# Side chain by side chain: a nanobody against a tail protein

A lone tyrosine, set in a helix, is the most distinctive residue at the site on this target, a tail protein from metagenomes. The binder is a nanobody. Every structure and binding effect described here is computed, and none is measured.

Target sequence: MANPNYEFQGLPDETERIVVTDVAQQFTTAQYMKNSSPAIAVVITCETHQIRFCLGGSTPTAGATGLGHILYVGQSLRLSSGRAIQTFSFINHTDQSAGVIQATWEFEPGV

Starting binder: QVQLVESGGRLVQTGGSLRLSCAASGDTSSIYELGWFRQAPGKEREFVAAIFWGSGRAYYADSVAGRFTISRDNAKNTVALQMNSLKPEDTAIYYCAADVLSDTDDFEFYWGQGTQVTVSS

A model of the two together, with the target as the first chain:
């Protein structure tokens, strides 16, 4: 049975508001590296308009027949590996829709 | 494994310019991004500039945007940081850093030993 006193690892350091564009984007080292240590996870919530994303090196494309998973408004996604964070690529589902994601980075305590 | 060697750090006057270089060796085929961080005495290491290895797209910390330019030499596995309009606040040890696309789920980062930049008033 899980211990109800689990402490969250690493205080939530930053929530970053990212405007999604019509050109595929990816996270940068500046976003997931702090004090010489990489993030251990990111939590992403989609707002305003749905987006498309790919993992593993594929590039998403916009449109109803585009490539990539759809993250709907109000849905959240957690990426908890370096490979997933590095290869996460995202784009507006629909050109000119100005989708937004909120990303919160988690870092290991005491690093 | 990737090894990084920085060069070019020295003492310069306020308003001056300086060019840093970072040479990467070893398993350089797996580099995802290469760039620069800096650390001033008593402060935490902070991002300066980086370039995506594939596309060549560069990005910068707000504090150096418009003054610093990162570039890469495709043939030599090197990056350069051109630093113009230097300020005393730019005084720091500048570290080259490689963000490598790992075969595992973990991040794989490599750091150079650093090169000292001192900007006098």
């Amino acid at each position: 049975m899980a211990n109800p006193n689990y402490e969250f690892q690493g205080l939530p350091d930053e929530t970053e508001r990212i405007v999604v564009t019509d050109v595929a984007q990816q996270f940068t080292t500046a976003q997931y590296m702090k004090n010489s240590s990489p993030a251990i996870a990111v939590v992403i919530t989609c707002e305003t308009h749905q987006i498309r994303f790919c993992l593993g090196g594929s590039t998403p494309t916009a449109g109803a027949t585009g490539l990539g998973h759809i993250l709907y408004v109000g849905q959240s996604l957690r990426l908890s590996s370096g490979r997933a964070i590095q290869t996460f690529s995202f784009i507006n589902h629909t050109d000119q829709s100005a989708g937004v994601i909120q990303a919160t980075w988690e870092f290991e305590p005491g690093v | 494994q990737v090894q990084l060697v920085e060069s070019g750090g020295r003492l310069v006057q306020t308003g001056g310019s300086l060019r840093l270089s970072c040479a990467a060796s070893g398993d350089t085929s797996s580099i995802y991004e290469l760039g620069w961080f800096r650390q001033a005495p008593g402060k935490e290491r902070e991002f300066v500039a980086a370039i995506f290895w594939g596309s060549g797209r560069a990005y910068y910390a707000d504090s150096v945007a418009g003054r610093f330019t990162i570039s890469r030499d495709n043939a030599k596995n090197t990056v350069a940081l051109q630093m113009n309009s230097l300020k005393p606040e730019d005084t720091a040890i500048y570290y080259c850093a490689a963000d490598v696309l790992s075969d595992t789920d973990d991040f794989e980062f490599y750091w150079g030993q650093g090169t000292q930049v001192t900007v006098s008033s």

Numbering runs sequentially along each chain, with no antibody scheme. The site spans target Q26 to A39, including that tyrosine, Y32, and target S81 to T87. Each trial makes one swap in the reference, the best design so far.

## Trial 1

Q: Does D106Y, in CDR3, leave the binder's affinity intact?

A: No, predicted affinity drops. Binder D106 only grazes target G82, and with tyrosine the complex has no reliable pose. So faint a contact does not explain the loss. The starting design remains the reference.

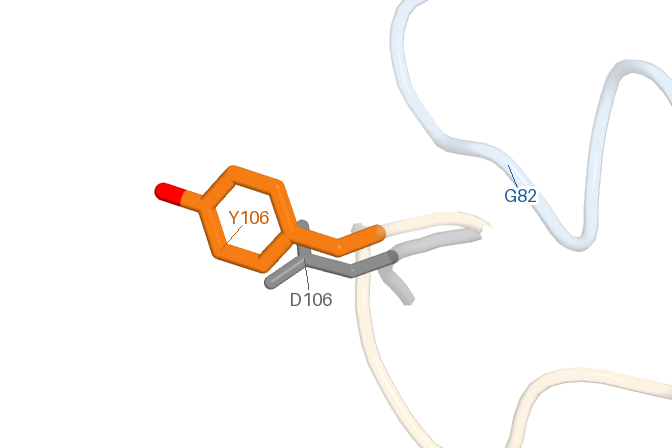
Binder swap D106Y beside target G82, with the old side chain gray, the new one orange and the target blue. Only one of the repeated predictions is pictured each time, with dashes for its possible hydrogen bonds; the text goes by what most predictions agree on, which may be fewer bonds.

## Trial 2

Q: Could R57W, in CDR2, boost binding to the target?

A: Yes, it is predicted to. Binder R57 brushes target A24, while tryptophan finds no lasting contact. Binder Y59 gains a hydrogen bond to the target A30 backbone, though binder F37 leaves target T29 and binder L101 leaves target R83. The benefit may be indirect, through how CDR2 settles. R57W joins the reference.

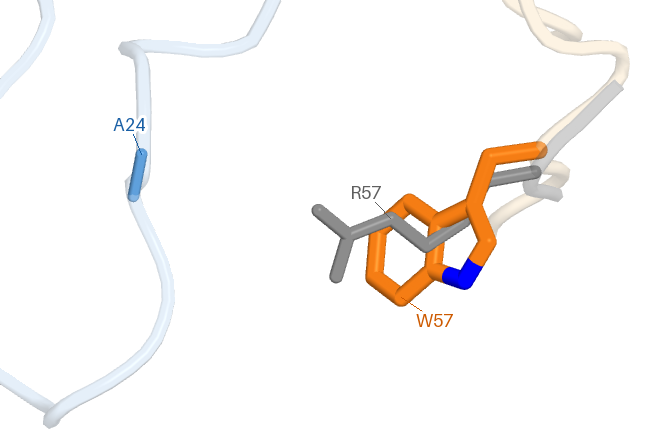
Binder swap R57W with target A24.

## Trial 3

Q: Can the L101Y variant, altered in CDR3, out-bind the reference?

A: Yes, by a wide predicted margin. Leucine and tyrosine both rest against target Q86, and binder Y32 moves its hydrogen bond from the backbone of target Q86 to that of F27. A flat ring may cover the glutamine better than a branched chain does. L101Y is kept.

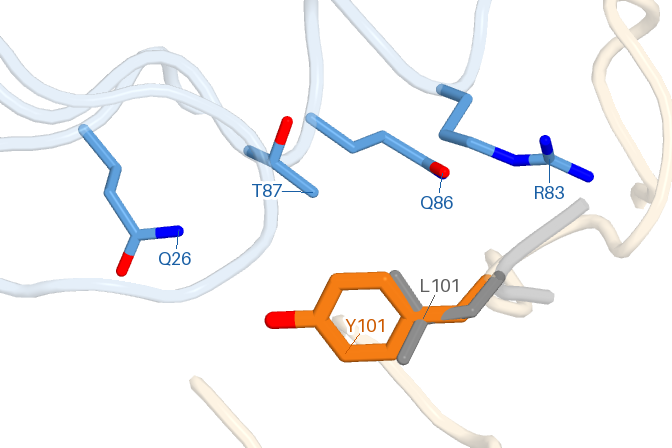
Binder swap L101Y among target Q26, R83, Q86 and T87.

## Trial 4

Q: What would you expect from D103G, in CDR3?

A: Expect much weaker binding. Binder D103 makes a backbone hydrogen bond to target R83, and the glycine variant cannot be placed with confidence. Glycine could still make such a bond, so the cost may lie in a floppier loop or the loss of negative charge near the arginine. D103 stays.

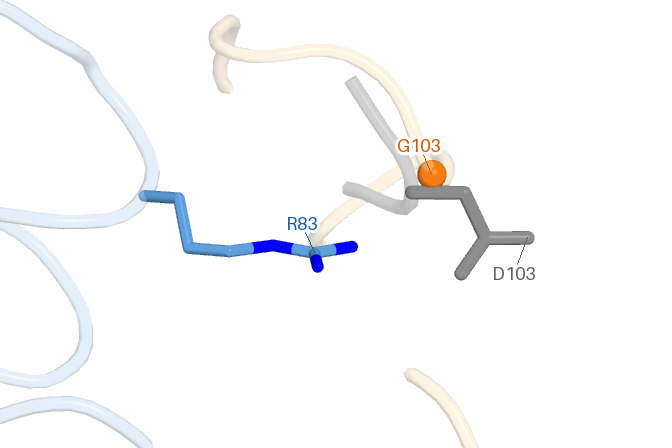
Binder swap D103G beside target R83.

## Trial 5

Q: Does Y32L, in the binder's CDR1, improve, impair or maintain binding?

A: It maintains predicted binding. Leucine keeps tyrosine's contact with target Q86 but gives up the hydrogen bond to the target F27 backbone. Binder W57 now meets target T28, and binder Y101 meets T87, perhaps compensating. The ring appears dispensable, but the reference is unchanged.

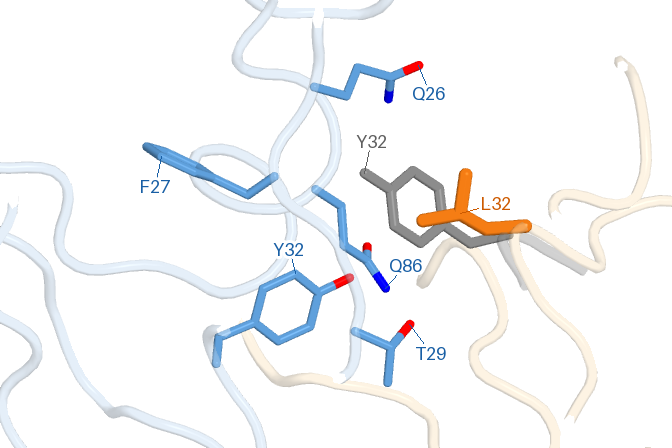
Binder swap Y32L with target Q26, F27, T29, Y32 and Q86.

## Trial 6

Q: Does the D105W variant, altered in CDR3, show enhanced affinity over the reference?

A: No, predicted affinity is greatly diminished. Binder D105 lies against target S81 and hydrogen-bonds to G82, backbone to backbone. Tryptophan yields no dependable pose, possibly because its bulk prevents so close an approach. The swap is discarded.

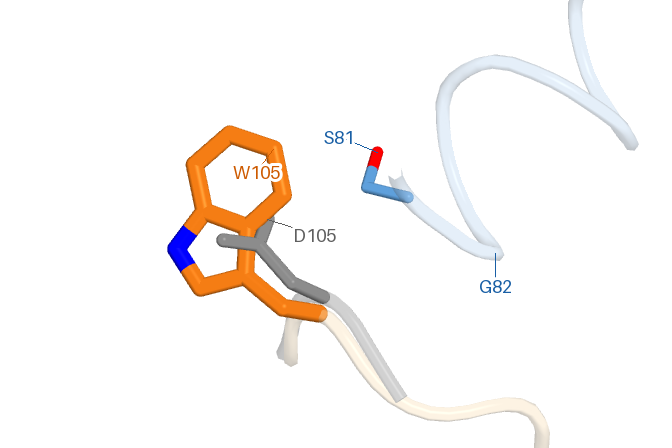
Binder swap D105W beside target S81 and G82.

## Trial 7

Q: Does Y101N, in CDR3, leave affinity intact?

A: No, predicted affinity falls steeply. Asparagine hydrogen-bonds to target R83 but loses tyrosine's packing on Q86. Binder Y32 also trades the target F27 backbone for Q26 and the Q86 backbone. Covering Q86 seems to be worth more than the new polar contact, and Y101 stays.

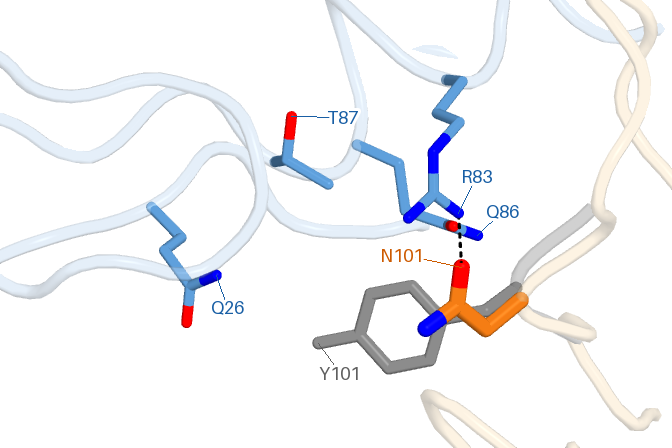
Binder swap Y101N among target Q26, R83, Q86 and T87.

## Trial 8

Q: Could F107V, in CDR3, boost binding?

A: No, it is predicted to reduce binding sharply. Binder F107 nestles among target Y32, P38, G82, I85 and Q86, bridging both stretches of the site. The valine variant has no trustworthy pose. Valine is hydrophobic too, but probably too short to fill this space. F107 stays.

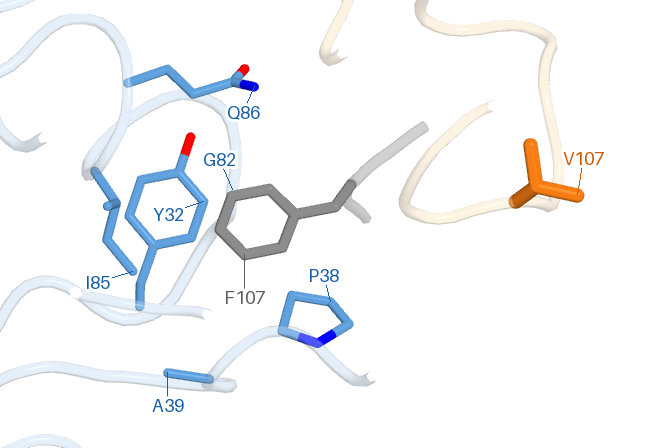
Binder swap F107V, laid onto the earlier design's pose, with target Y32, P38, A39, G82, I85 and Q86.

## Trial 9

Q: Can the D99N variant, altered in CDR3, out-bind the reference?

A: No, it falls far short in the prediction. Asparagine keeps aspartate's hydrogen bonds to target T29, Y32 and Q86, yet no longer packs against T29 and Y32. Among other shifts, binder Y101 slips off target Q86 and binder E33 off T28. A charged carboxylate may hold these hydrogen-bond donors more firmly than a neutral amide can. D99 stays.

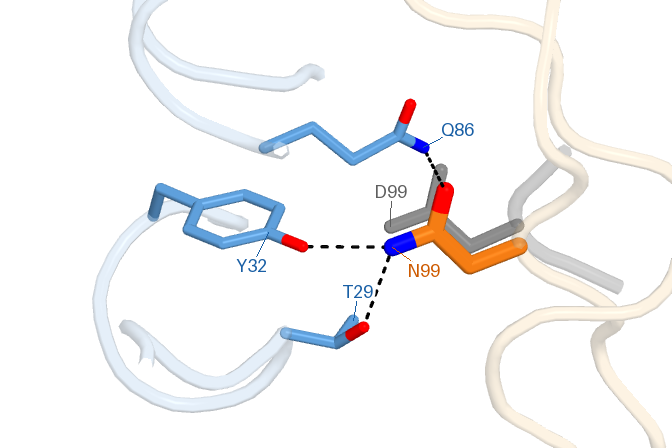
Binder swap D99N with target T29, Y32 and Q86.

## Trial 10

Q: What would you expect from F107T, in CDR3?

A: Expect far weaker binding. Phenylalanine's contacts around target Y32, P38 and I85 again give way to an uncertain pose. Threonine is about valine's size but polar, so the missing ring is the likely common cause. The reference stands.

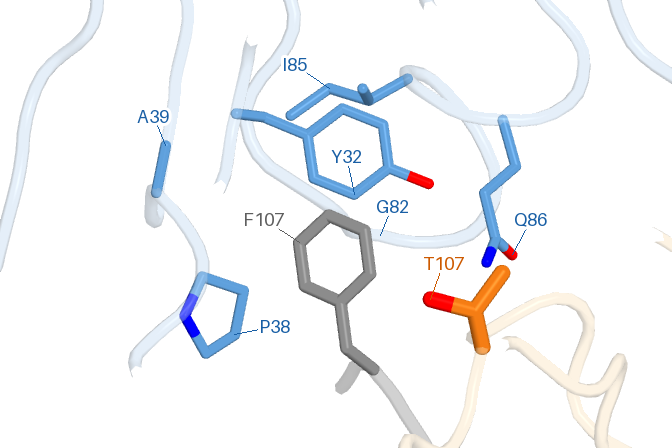
Binder swap F107T, laid onto the earlier design's pose, with target Y32, P38, A39, G82, I85 and Q86.

## Trial 11

Q: Does Y32K, in the binder's CDR1, improve, impair or maintain binding?

A: It improves predicted binding. Lysine retains the hydrogen bond to the target F27 backbone and the contact with Q86, and adds a hydrogen bond to target Y32. Binder Y101 gains a hydrogen bond to target Q26 and settles against T87. Lysine plausibly combines a leucine-like packing surface with a flexible donor tip. Y32K enters the reference.

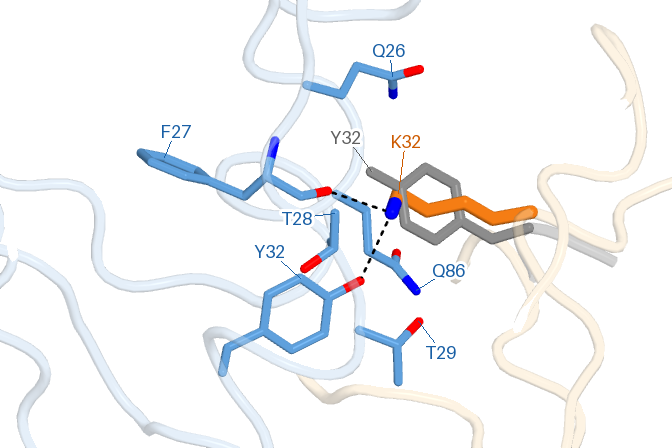
Binder swap Y32K with target Q26, F27, T28, T29, Y32 and Q86.

## Trial 12

Q: Does the E33S variant, altered in CDR1, show enhanced affinity?

A: No, predicted affinity is diminished. Binder E33 lies along target T28 and T29, hydrogen-bonding to T29's side chain and backbone. Serine keeps only the side-chain bond, suggesting it lacks reach. Binder K32 gains contacts, but binder E44 and Y59 lose hydrogen bonds to target N35 and A30, respectively. E33 stays.

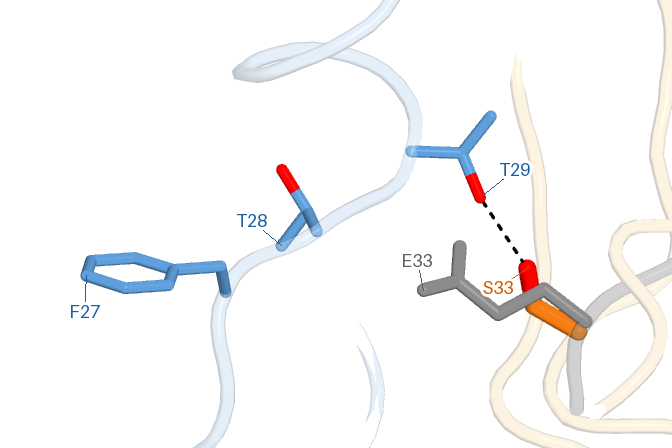
Binder swap E33S beside target F27, T28 and T29.

## Trial 13

Q: Does K32N, in CDR1, leave affinity intact?

A: No, predicted affinity drops heavily. Lysine's hydrogen bonds and packing vanish, leaving asparagine to skim target Q26, Y32 and Q86. Binder Y101 also loses its bond to target Q26. Asparagine seems too short and polar to lie against Q86 as tyrosine, leucine and lysine do. K32 stays.

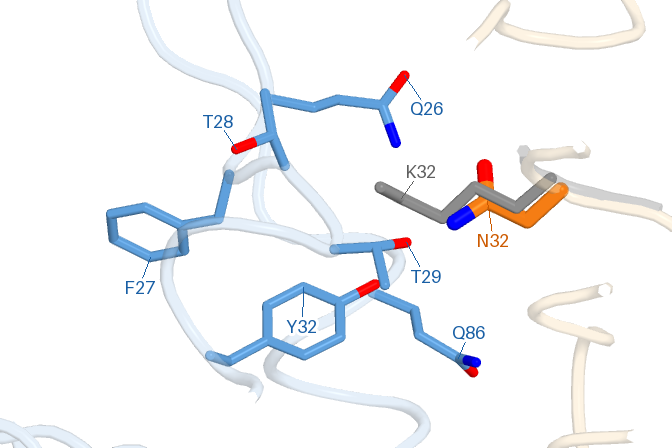
Binder swap K32N with target Q26, F27, T28, T29, Y32 and Q86.

## Trial 14

Q: Could E33D, in CDR1, boost binding?

A: No, it is predicted to reduce binding. Like serine, aspartate bonds to the target T29 side chain but loses glutamate's backbone bond and its packing on T28 and T29. The same bonds from binder E44 and Y59 disappear. Since the charge is preserved, length is the likelier requirement. The swap is dropped.

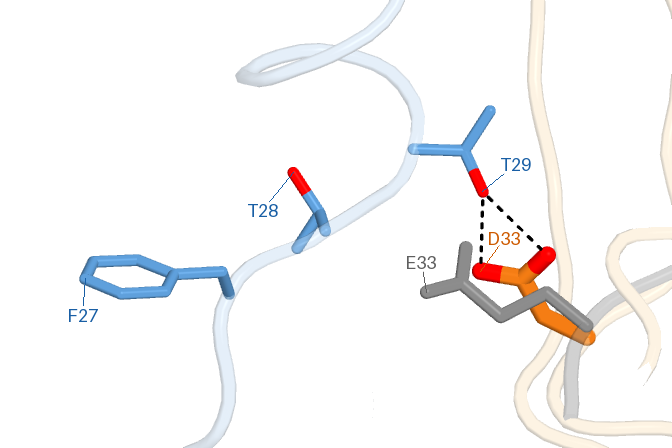
Binder swap E33D beside target F27, T28 and T29.

## Trial 15

Q: Can the T104D variant, altered in CDR3, out-bind the reference?

A: No, the prediction is roughly a tie. Threonine and aspartate each make only glancing contact with target R83, so the added charge apparently finds no firm partner. Binder E44 loses its bond to target N35 with little evident cost. T104 stays.

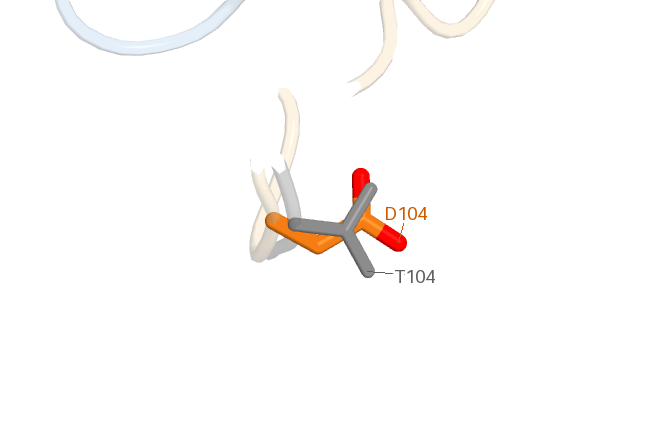
Binder swap T104D, with no target residue close enough to be drawn.

## Trial 16

Q: What would you expect from Y101N, now that the reference carries K32?

A: Expect weaker binding. Tyrosine hydrogen-bonds to target Q26 and covers Q86 and T87, whereas asparagine merely grazes Q86. A new backbone bond between binder D105 and target R83 does not make up the difference. The ring's broad surface again appears to matter, and Y101 stays.

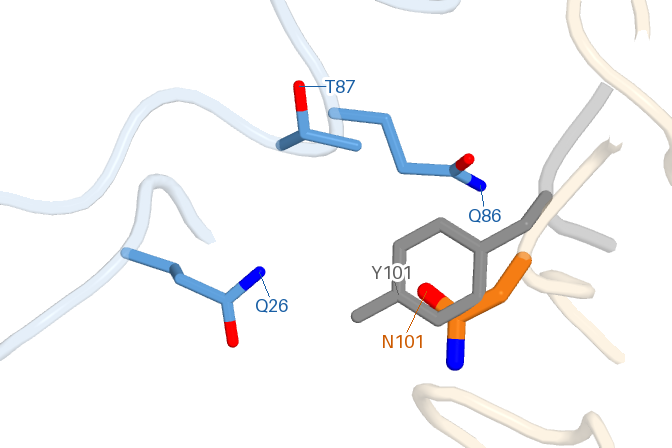
Binder swap Y101N with target Q26, Q86 and T87.

## The resulting design

The best design overall is the reference from trial 11, carrying R57W, L101Y and Y32K. It is predicted to bind far better than the start, with a confidently modelled interface.

Final binder: QVQLVESGGRLVQTGGSLRLSCAASGDTSSIKELGWFRQAPGKEREFVAAIFWGSGWAYYADSVAGRFTISRDNAKNTVALQMNSLKPEDTAIYYCAADVYSDTDDFEFYWGQGTQVTVSS

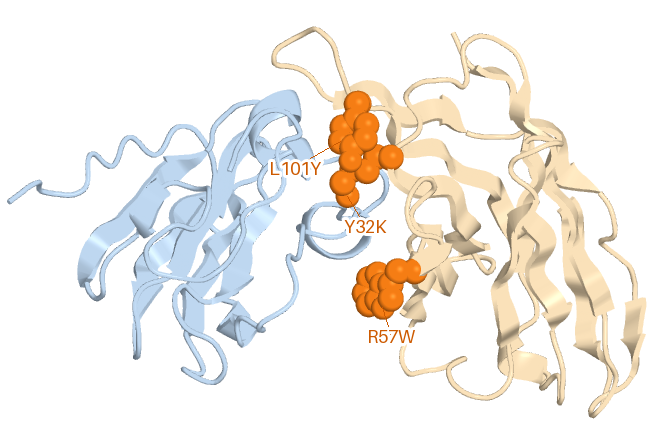
The whole final complex, with the target pale blue, the binder pale orange and the side chains that differ from the start as orange spheres.

## What this target wants

The predictions favor aromatic rings in CDR3: binder F107 between target Y32, P38 and I85, and binder Y101 over target Q86 and T87. Around target T29, Y32 and Q86, they favor a carboxylate at binder 99, glutamate's reach at 33 and a long donor, lysine, at 32.

They also favor keeping binder D103, which forms a salt bridge with target R83 in the final model, along with D105 and D106. Tryptophan is preferred to arginine at binder 57 and ends up against target T28, while 104 accepts threonine or aspartate. Binder F37, F109 and W111 cover target M33, though no trial tests them.

The swaps to avoid, on these predictions, are small side chains at binder 101 and 107, shorter ones at 33, asparagine at 32 or 99, glycine at 103, and bulky rings at 105 or 106.